Scientist: The target is shikimate kinase from Verrucomicrobiae: MAQATAAENASDTPPNQGRRRNLVLIGFMGTGKSSVGRRVAESLGFQFVDTDQMVIKYAGKSIAQIFADEGEERFRELETEALRRCTLADGQVIATGGGIVTQPRNHGLLQLAGHVVWLTAKPDTVLDRVSRNHDRPLLQTDDPLATIRDLYASRVELYRACAAEEIDTTNLSLEETAHGLSESARIALG

The starting nanobody, numbered sequentially, is: EVQLVESGGGLVQAGGSLRLSCAASGFLSDTISMTWYRQAPGKEREWVAAIYRSGRTKYADSVKGRFTISRDNSKNTVYLQMNSLKPEDTAVYYCNVKRLPYEFLIMDYWGQGTQVTVSS

Predicted structure:
Amino acid sequence: MAQATAAENASDTPPNQGRRRNLVLIGFMGTGKSSVGRRVAESLGFQFVDTDQMVIKYAGKSIAQIFADEGEERFRELETEALRRCTLADGQVIATGGGIVTQPRNHGLLQLAGHVVWLTAKPDTVLDRVSRNHDRPLLQTDDPLATIRDLYASRVELYRACAAEEIDTTNLSLEETAHGLSESARIALG
Amino acid sequence: EVQLVESGGGLVQAGGSLRLSCAASGFLSDTISMTWYRQAPGKEREWVAAIYRSGRTKYADSVKGRFTISRDNSKNTVYLQMNSLKPEDTAVYYCNVKRLPYEFLIMDYWGQGTQVTVSS
Repeated sequence: MAQATAAENASDTPPNQGRRRNLVLIGFMGTGKSSVGRRVAESLGFQFVDTDQMVIKYAGKSIAQIFADEGEERFRELETEALRRCTLADGQVIATGGGIVTQPRNHGLLQLAGHVVWLTAKPDTVLDRVSRNHDRPLLQTDDPLATIRDLYASRVELYRACAAEEIDTTNLSLEETAHGLSESARIALG
Repeated sequence: EVQLVESGGGLVQAGGSLRLSCAASGFLSDTISMTWYRQAPGKEREWVAAIYRSGRTKYADSVKGRFTISRDNSKNTVYLQMNSLKPEDTAVYYCNVKRLPYEFLIMDYWGQGTQVTVSS
């Protein structure tokens, strides 16, 4: 990857074989991983990293363009490589794509990357949050709420299996979520 | 890549039945719906029936009670059982798969279509 944000120098890797001192955010779309992650990174003095942005920078094109030109498998390969790069450094808040847990090869990398927190929200709240963005093609489906419920149901056990803890954002503001997550990170990362 | 192959079309007399199949292959994770559309000559493509990931089904009013959509998950195949066929059902029938593999990106996949001709 030409512009990976994680350190590429293997000599910077600490001797700890367990996991890196990073906060890793997983969760479905509309749960605020990037916005919360940026706030938490600021609070902790950590670097904010987004695996989807790493993929975009490396490929020189949007993820939709990657899907159209090169296919989903190529995107998933790049997504895994971005995550692997994140395991090379400490002091990061790592936001991940909502489908990163669907690839079994990412599960060990998530554990190695740091303390994994699942940001969740009820499907109604997810729909409300995503409906405010007119660029979202999900609203073109016949039944957007049913689509969200069904897709979430298909992933919930994967999120649960990968996460060390869960934060339900349904009734929390951005600031409340970021505050709680910062406290959890301080405890988990020592 | 997702590939869709329709089969089961043909010529049938009014009142008869046909069963269409759509076999799907490739990356099918995060599929949200499988849908039949049809297009008669000189007309716009129209939605006919859908089966969603949950198993829920929905039908166009013009086919309710006559058509049944179903799915065999073990074969990644969706079916359209068409009974009491009318000349108005004459069309090329297309299979469509919608997936939501990344955030809000809906990927649409289409088969090449299978011809159904209902003679009166």

Colleague: The structures and binding effects here, however believable, are computed rather than measured.

Scientist: The first variant carries F27L, S29G, R99K and F104Q. Binder Phe27 and Arg99 meet target Glu73 and Glu72 respectively, Ser29 has no steady partner, and Phe104 covers target Met29, Val130, Pro137 and Leu138.

Colleague: It is predicted to impair binding, and no reliable pose emerges. Polar glutamine may suit that greasy patch poorly, though four replacements share the blame.

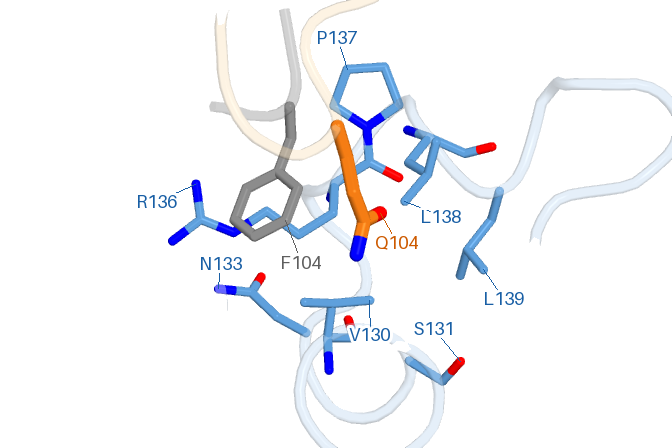
F104Q overlaid on the starting pose near target Val130, Pro137 and Leu138, with the old side chain gray, the new orange and target residues blue. Only one of the repeated predictions is pictured each time, with dashes for its possible hydrogen bonds; only those that persist from model to model count as bonds in the text.

Scientist: What about Y52R, Y102W and E103D? Binder Tyr52 hydrogen-bonds to target Asp142. In CDR3, Tyr102 bonds to target Asp52 amid Ile63, Phe67 and Phe75, while Glu103 sits near that same aspartate.

Colleague: These are expected to enhance affinity greatly, and become the reference. Arg52 forms salt bridges with target Asp142 and Asp150 and bonds to Thr147. Trp102 keeps the hydrogen bond, and Asp103 pairs with target Arg136. Better charge matching probably helps at both sites.

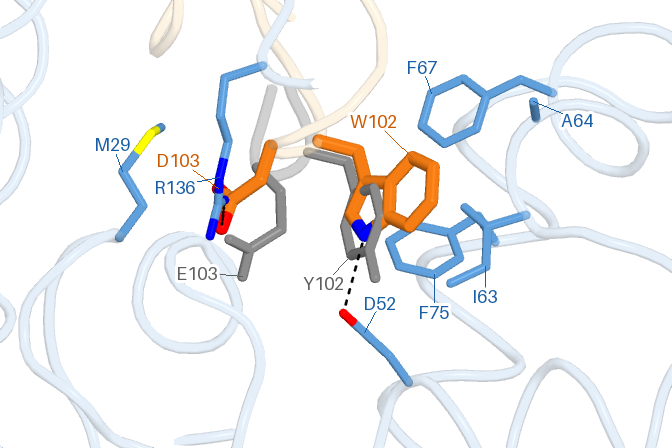
Y102W and E103D with target Asp52, Phe67 and Arg136.

Scientist: And F27Y, S29T, R53L and M107K? Binder Phe27 lies against target Glu72 and Glu73, Ser29 grazes Thr102, Arg53 meets Asp150 and Ser154, and Met107 rests on Phe67.

Colleague: The set is predicted to improve binding and is carried forward. Tyr27 adds a hydrogen bond to target Glu73 and contact with Arg76, while Thr29 settles against Thr102. These CDR1 gains may outweigh the reduced contacts of Leu53 and Lys107.

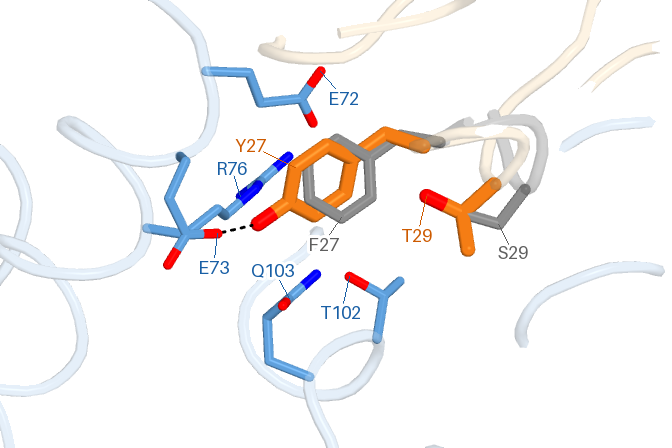
F27Y and S29T with target Glu73, Arg76 and Thr102.

Scientist: Next come D30W, R52F and D103M, at the binder's salt bridges to target Arg155, Asp142, Asp150 and Arg136.

Colleague: Affinity is expected to be sharply reduced. Trp30 spreads across target Phe28, Leu151 and neighbors, but all those bridges vanish. Extra packing apparently cannot make up for them.

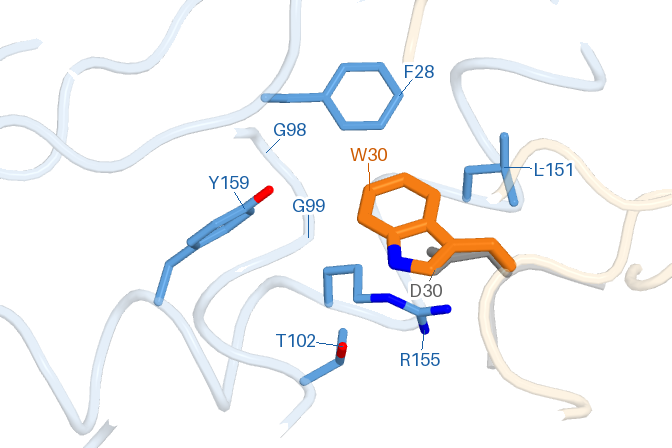
D30W with target Phe28, Leu151 and Arg155.

Scientist: How do T31I, P101V and F104Y fare? Binder Thr31 brushes target Leu151, Pro101 touches Phe67 and bonds through its backbone to Arg76, and Phe104 now lies on Arg136.

Colleague: They are expected to enhance affinity, giving a new reference. Ile31 and Val101 keep the old contacts, and binder Ile32 gains target Leu151. Tyr104 adds a hydrogen bond to target Arg136, a plausible contributor.

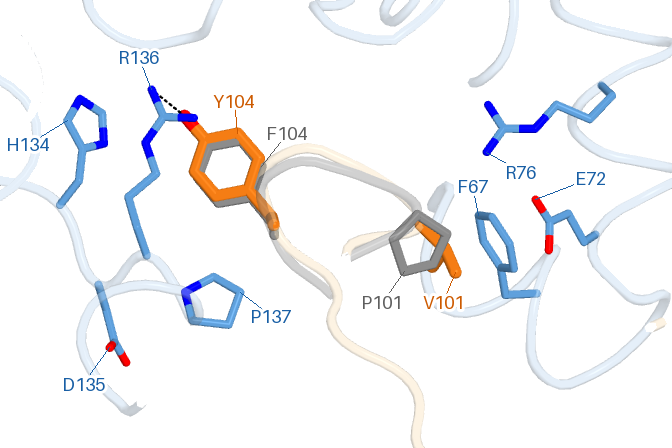
F104Y and P101V with target Phe67, Arg76 and Arg136.

Scientist: Take Y27R, I32T and R52S. Binder Tyr27 bonds to target Glu73, Ile32 contacts Thr141, Thr147 and Leu151, and Arg52 bridges Asp142 and Asp150.

Colleague: They are predicted to impair binding severely. Arg27 pairs with target Glu72 and Glu73, but Thr32 keeps only Thr147, and Ser52 hardly reaches Asp150. Binder Asp103 also loses its bridge. The shortened side chains probably surrender too much.

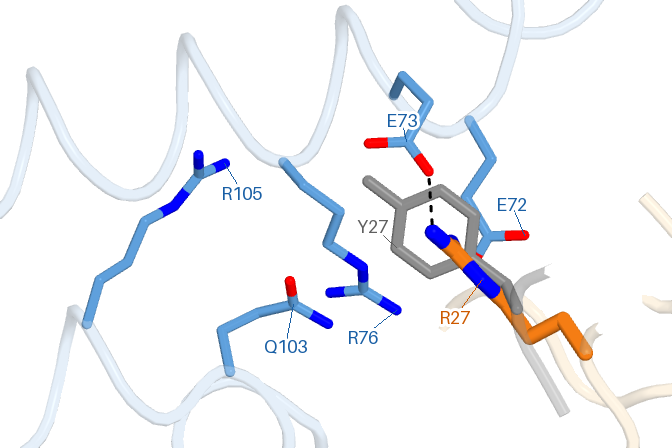
Y27R with target Glu72 and Glu73.

Scientist: What of Y27M, S54K and Y104S? The binder's tyrosines bond to target Glu73 and Arg136, and Ser54 skims Asp150.

Colleague: This variant is expected to reduce affinity greatly. Its placement is uncertain, so losing both bonded rings is only a possible cause.

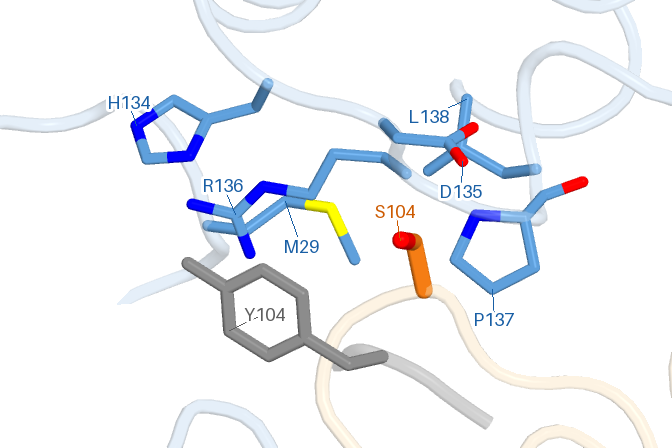
Y104S overlaid on the reference pose near target Arg136 and Pro137.

Scientist: Within CDR3, consider R99G, L100R and L105V. Binder Arg99 pairs with target Glu72, Leu100 touches Leu151, and Leu105 touches Phe67.

Colleague: Binding is predicted to be badly impaired, with no dependable pose. Removing a salt bridge and putting charge against a hydrophobic residue could both hurt.

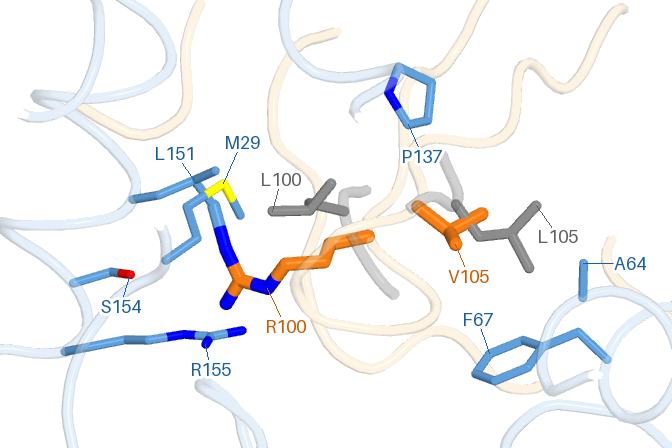
L100R and L105V with target Phe67 and Leu151.

Scientist: And Y27F, I31V, R56L and V101F? Binder Tyr27 bonds to target Glu73, Ile31 grazes Leu151, Arg56 grazes Asp143 and Ala146, and Val101 meets Phe67 and Arg76.

Colleague: Expect much reduced affinity. The pose shifts: Phe101 touches target Phe67 and Glu72, but the backbone bond to Arg76 goes. Binder Phe27 disengages, and Trp102 loses its bond to target Asp52. The ring at 101 may be too bulky.

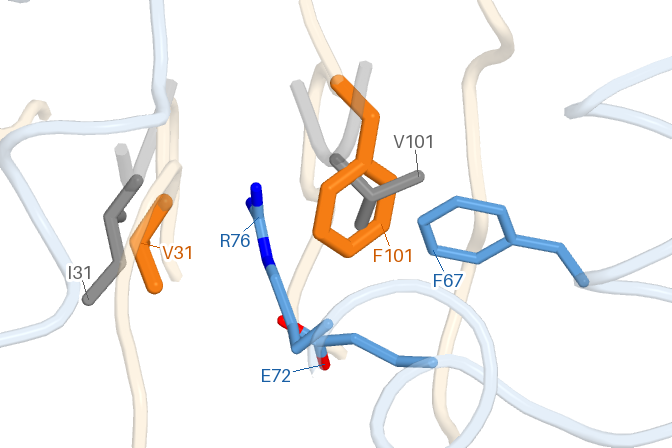
V101F and I31V with target Phe67, Glu72 and Arg76.

Scientist: Another variant combines Y27F with R52Y and S54I, where binder Arg52 bridges target Asp142 and Asp150 and Ser54 skims the latter.

Colleague: It is predicted to impair binding heavily. Phe27 scarcely touches target Glu72, and Ile54 leans on Asp150. Tyr52 bonds to target Asp142, but a neutral ring presumably cannot satisfy two carboxylates as arginine does.

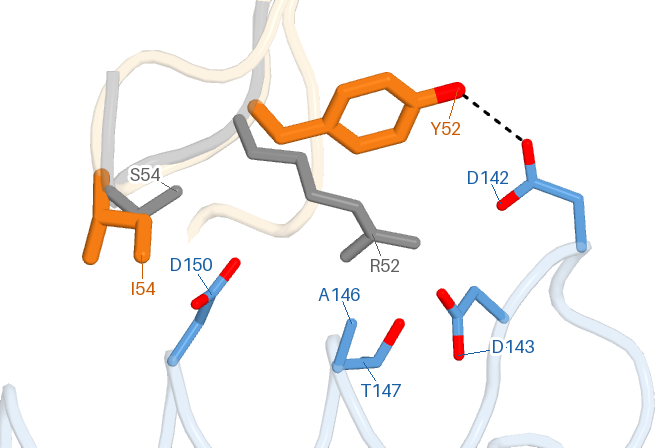
R52Y and S54I with target Asp142 and Asp150.

Scientist: What about S54D, W102R and Y104W? Binder Ser54 is near target Asp150, Trp102 contacts Asp52, Ile63 and Phe67, and Tyr104 bonds to Arg136.

Colleague: They are expected to reduce affinity markedly, and no convincing pose is found. Repulsion from target Asp150 or lost hydrophobic packing might contribute.

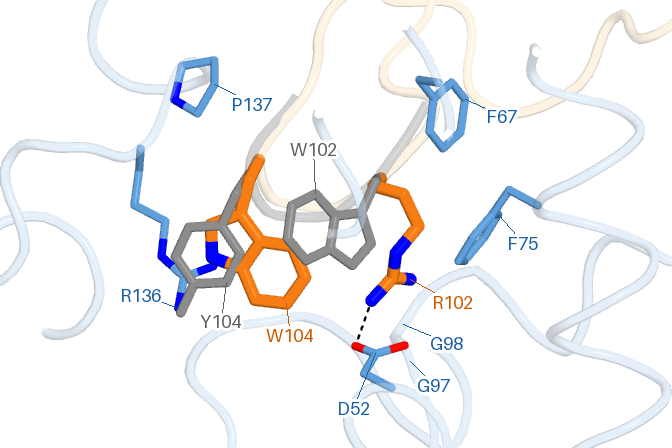
W102R and Y104W with target Asp52, Phe67 and Arg136.

Scientist: Suppose W102R comes with I32V, L53I and K107R instead. Binder Ile32 contacts target Thr141, Thr147 and Leu151; Leu53 brushes Asp150 and Ser154, and Lys107 brushes Phe67.

Colleague: That is predicted to impair binding greatly. Arg102 pairs with target Asp52 and Glu79 but approaches the like-charged Arg76. Binder Val101 loses its bond to target Arg76, Asp103 and Tyr104 lose theirs to Arg136, and Val32 keeps only Thr147. The new bridges seem to cost the surrounding network.

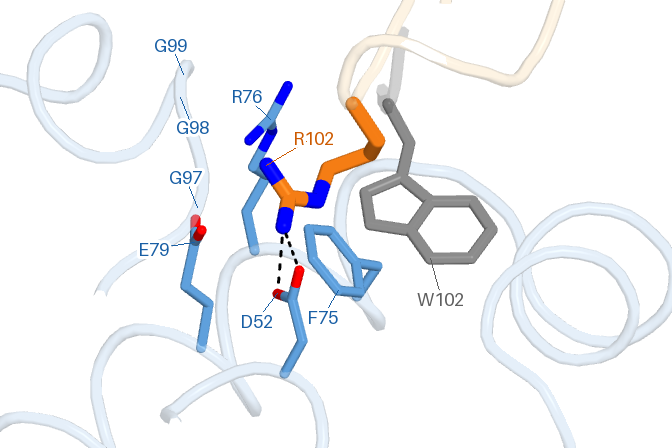
W102R with target Asp52, Arg76 and Glu79.

Scientist: Then D30Y, L53A and I106W? Binder Asp30 pairs with target Arg155, Leu53 grazes Asp150, and Ile106 rests on Pro137.

Colleague: Affinity is expected to be greatly reduced. Without a trustworthy pose, the missing salt bridge and added bulk are merely suspects.

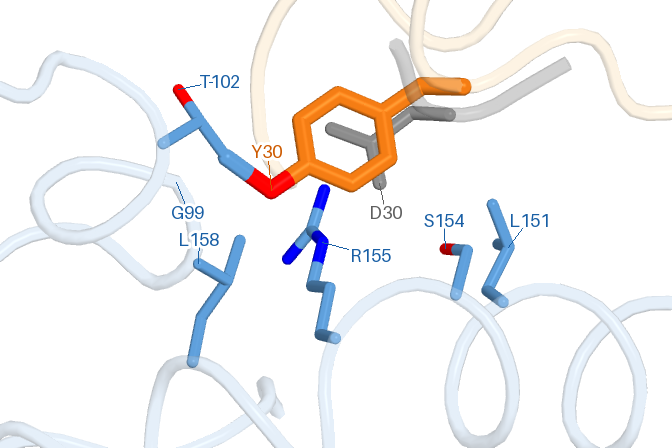
D30Y with target Leu151 and Arg155.

Scientist: How about L53P, R99K and D103E? Binder Leu53 lightly touches target Asp150, Arg99 pairs with Glu72, and Asp103 with Arg136.

Colleague: Binding is predicted to stay about the same, and the reference stands. Both bridges survive, probably because the charges do. Lys99 avoids target Arg76, but Glu103 nears target Asp52 and binder Tyr27 loses its hydrogen bond, so effects may cancel.

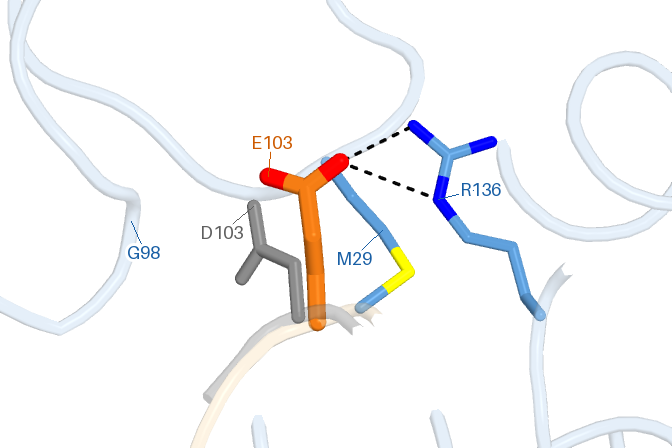
D103E with target Met29 and Arg136.

Scientist: Now D30Y, S54D, R99K and Y104L. Binder Asp30, Arg99 and Tyr104 engage target Arg155, Glu72 and Arg136 respectively; Ser54 skims Asp150.

Colleague: These are predicted to impair binding severely, leaving the pose unresolved. Lys99 was just tolerated, so suspicion falls on the other three, which remove polar partners or bring acids together.

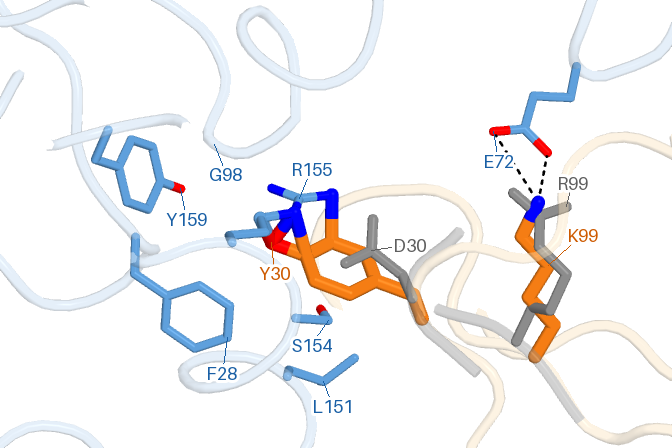
D30Y and R99K with target Glu72 and Arg155.

Scientist: And T29K, R56Y and Y104P? Binder Thr29 touches target Thr102, Arg56 brushes Asp143 and Ala146, and Tyr104 bonds to Arg136.

Colleague: They are expected to reduce affinity steeply. Lys29 and Tyr56 find no steady partner, Pro104 only grazes target Arg136 and Pro137, and binder Asp103 loses its bridge. Proline may distort the loop besides removing the ring.

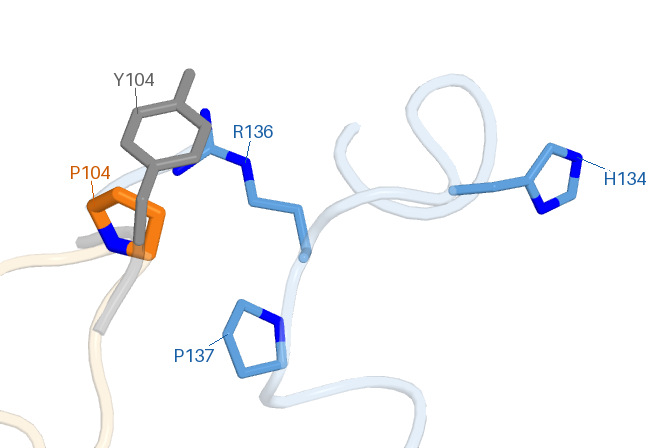
Y104P with target Arg136 and Pro137.

Scientist: Consider L53G, V101P, W102S and Y104F. Binder Leu53 grazes target Asp150, Val101 meets Phe67 and Arg76, Trp102 contacts Asp52, Ile63 and Phe67, and Tyr104 holds Arg136.

Colleague: Binding is predicted to be strongly impaired. Pro101 keeps its contacts, but Ser102 hardly touches target Ile63, and Phe104 moves over to Asp52 and Ile63. Both reversions appeared in earlier references, which points toward losing the tryptophan.

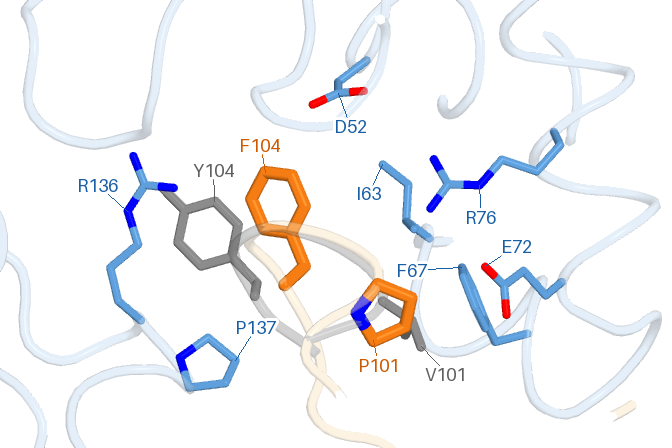
Y104F and V101P with target Asp52, Ile63 and Phe67.

Scientist: What about Y27W, W102Y and Y104Q? These binder rings hydrogen-bond to target Glu73, Asp52 and Arg136 respectively.

Colleague: The variant is expected to reduce affinity greatly. Tyr102 still bonds to target Asp52 among its hydrophobic neighbors, but Trp27 disengages, Gln104 only skims Arg136 and Pro137, and binder Val101 loses its backbone bond. Losing the two original tyrosines is the likelier cause.

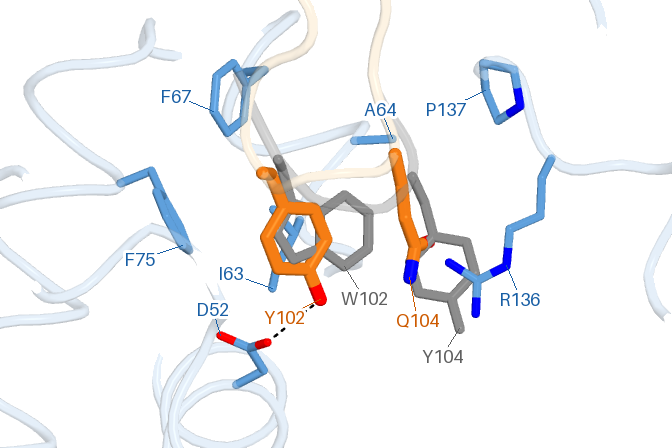
W102Y and Y104Q with target Asp52, Phe67 and Arg136.

Scientist: Which design comes out best?

Colleague: The reference that gained T31I, P101V and F104Y. It has a confidently modelled interface and is predicted to improve binding greatly over the start: EVQLVESGGGLVQAGGSLRLSCAASGYLTDIISMTWYRQAPGKEREWVAAIRLSGRTKYADSVKGRFTISRDNSKNTVYLQMNSLKPEDTAVYYCNVKRLVWDYLIKDYWGQGTQVTVSS

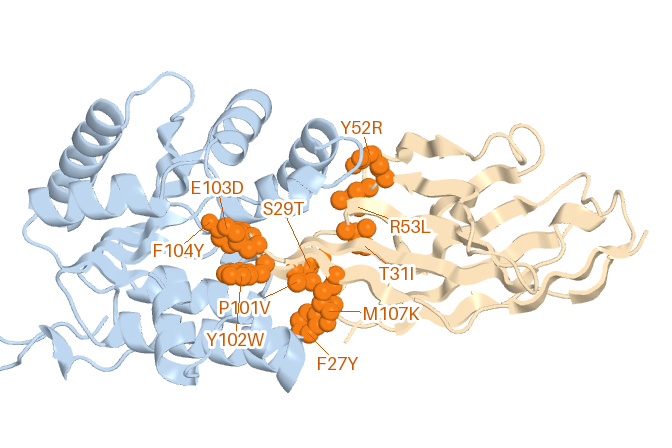
The final complex, with the target pale blue, the binder pale orange and side chains differing from the start as orange spheres.

Scientist: What does this target want from a binder?

Colleague: The predictions favor matched charges around a hydrophobic CDR3, though replacements always came in groups, so individual roles are inferred. The binder should offer arginine at 52 for target Asp142 and Asp150, positive charges at 58 and 99 for Asp142 and Glu72, and acids at 30 and 103 for Arg155 and Arg136.

They also favor tryptophan at 102, bonding to target Asp52 while covering Ile63 and Phe67, and tyrosines at 27 and 104 for Glu73 and Arg136. Moderately sized hydrophobic side chains suit binder positions 32, 100, 101, 105 and 106, against target Leu151, Phe67 and Pro137. They argue against trading salt bridges for bulk, crowding position 101, or giving up the rings at 102 and 104.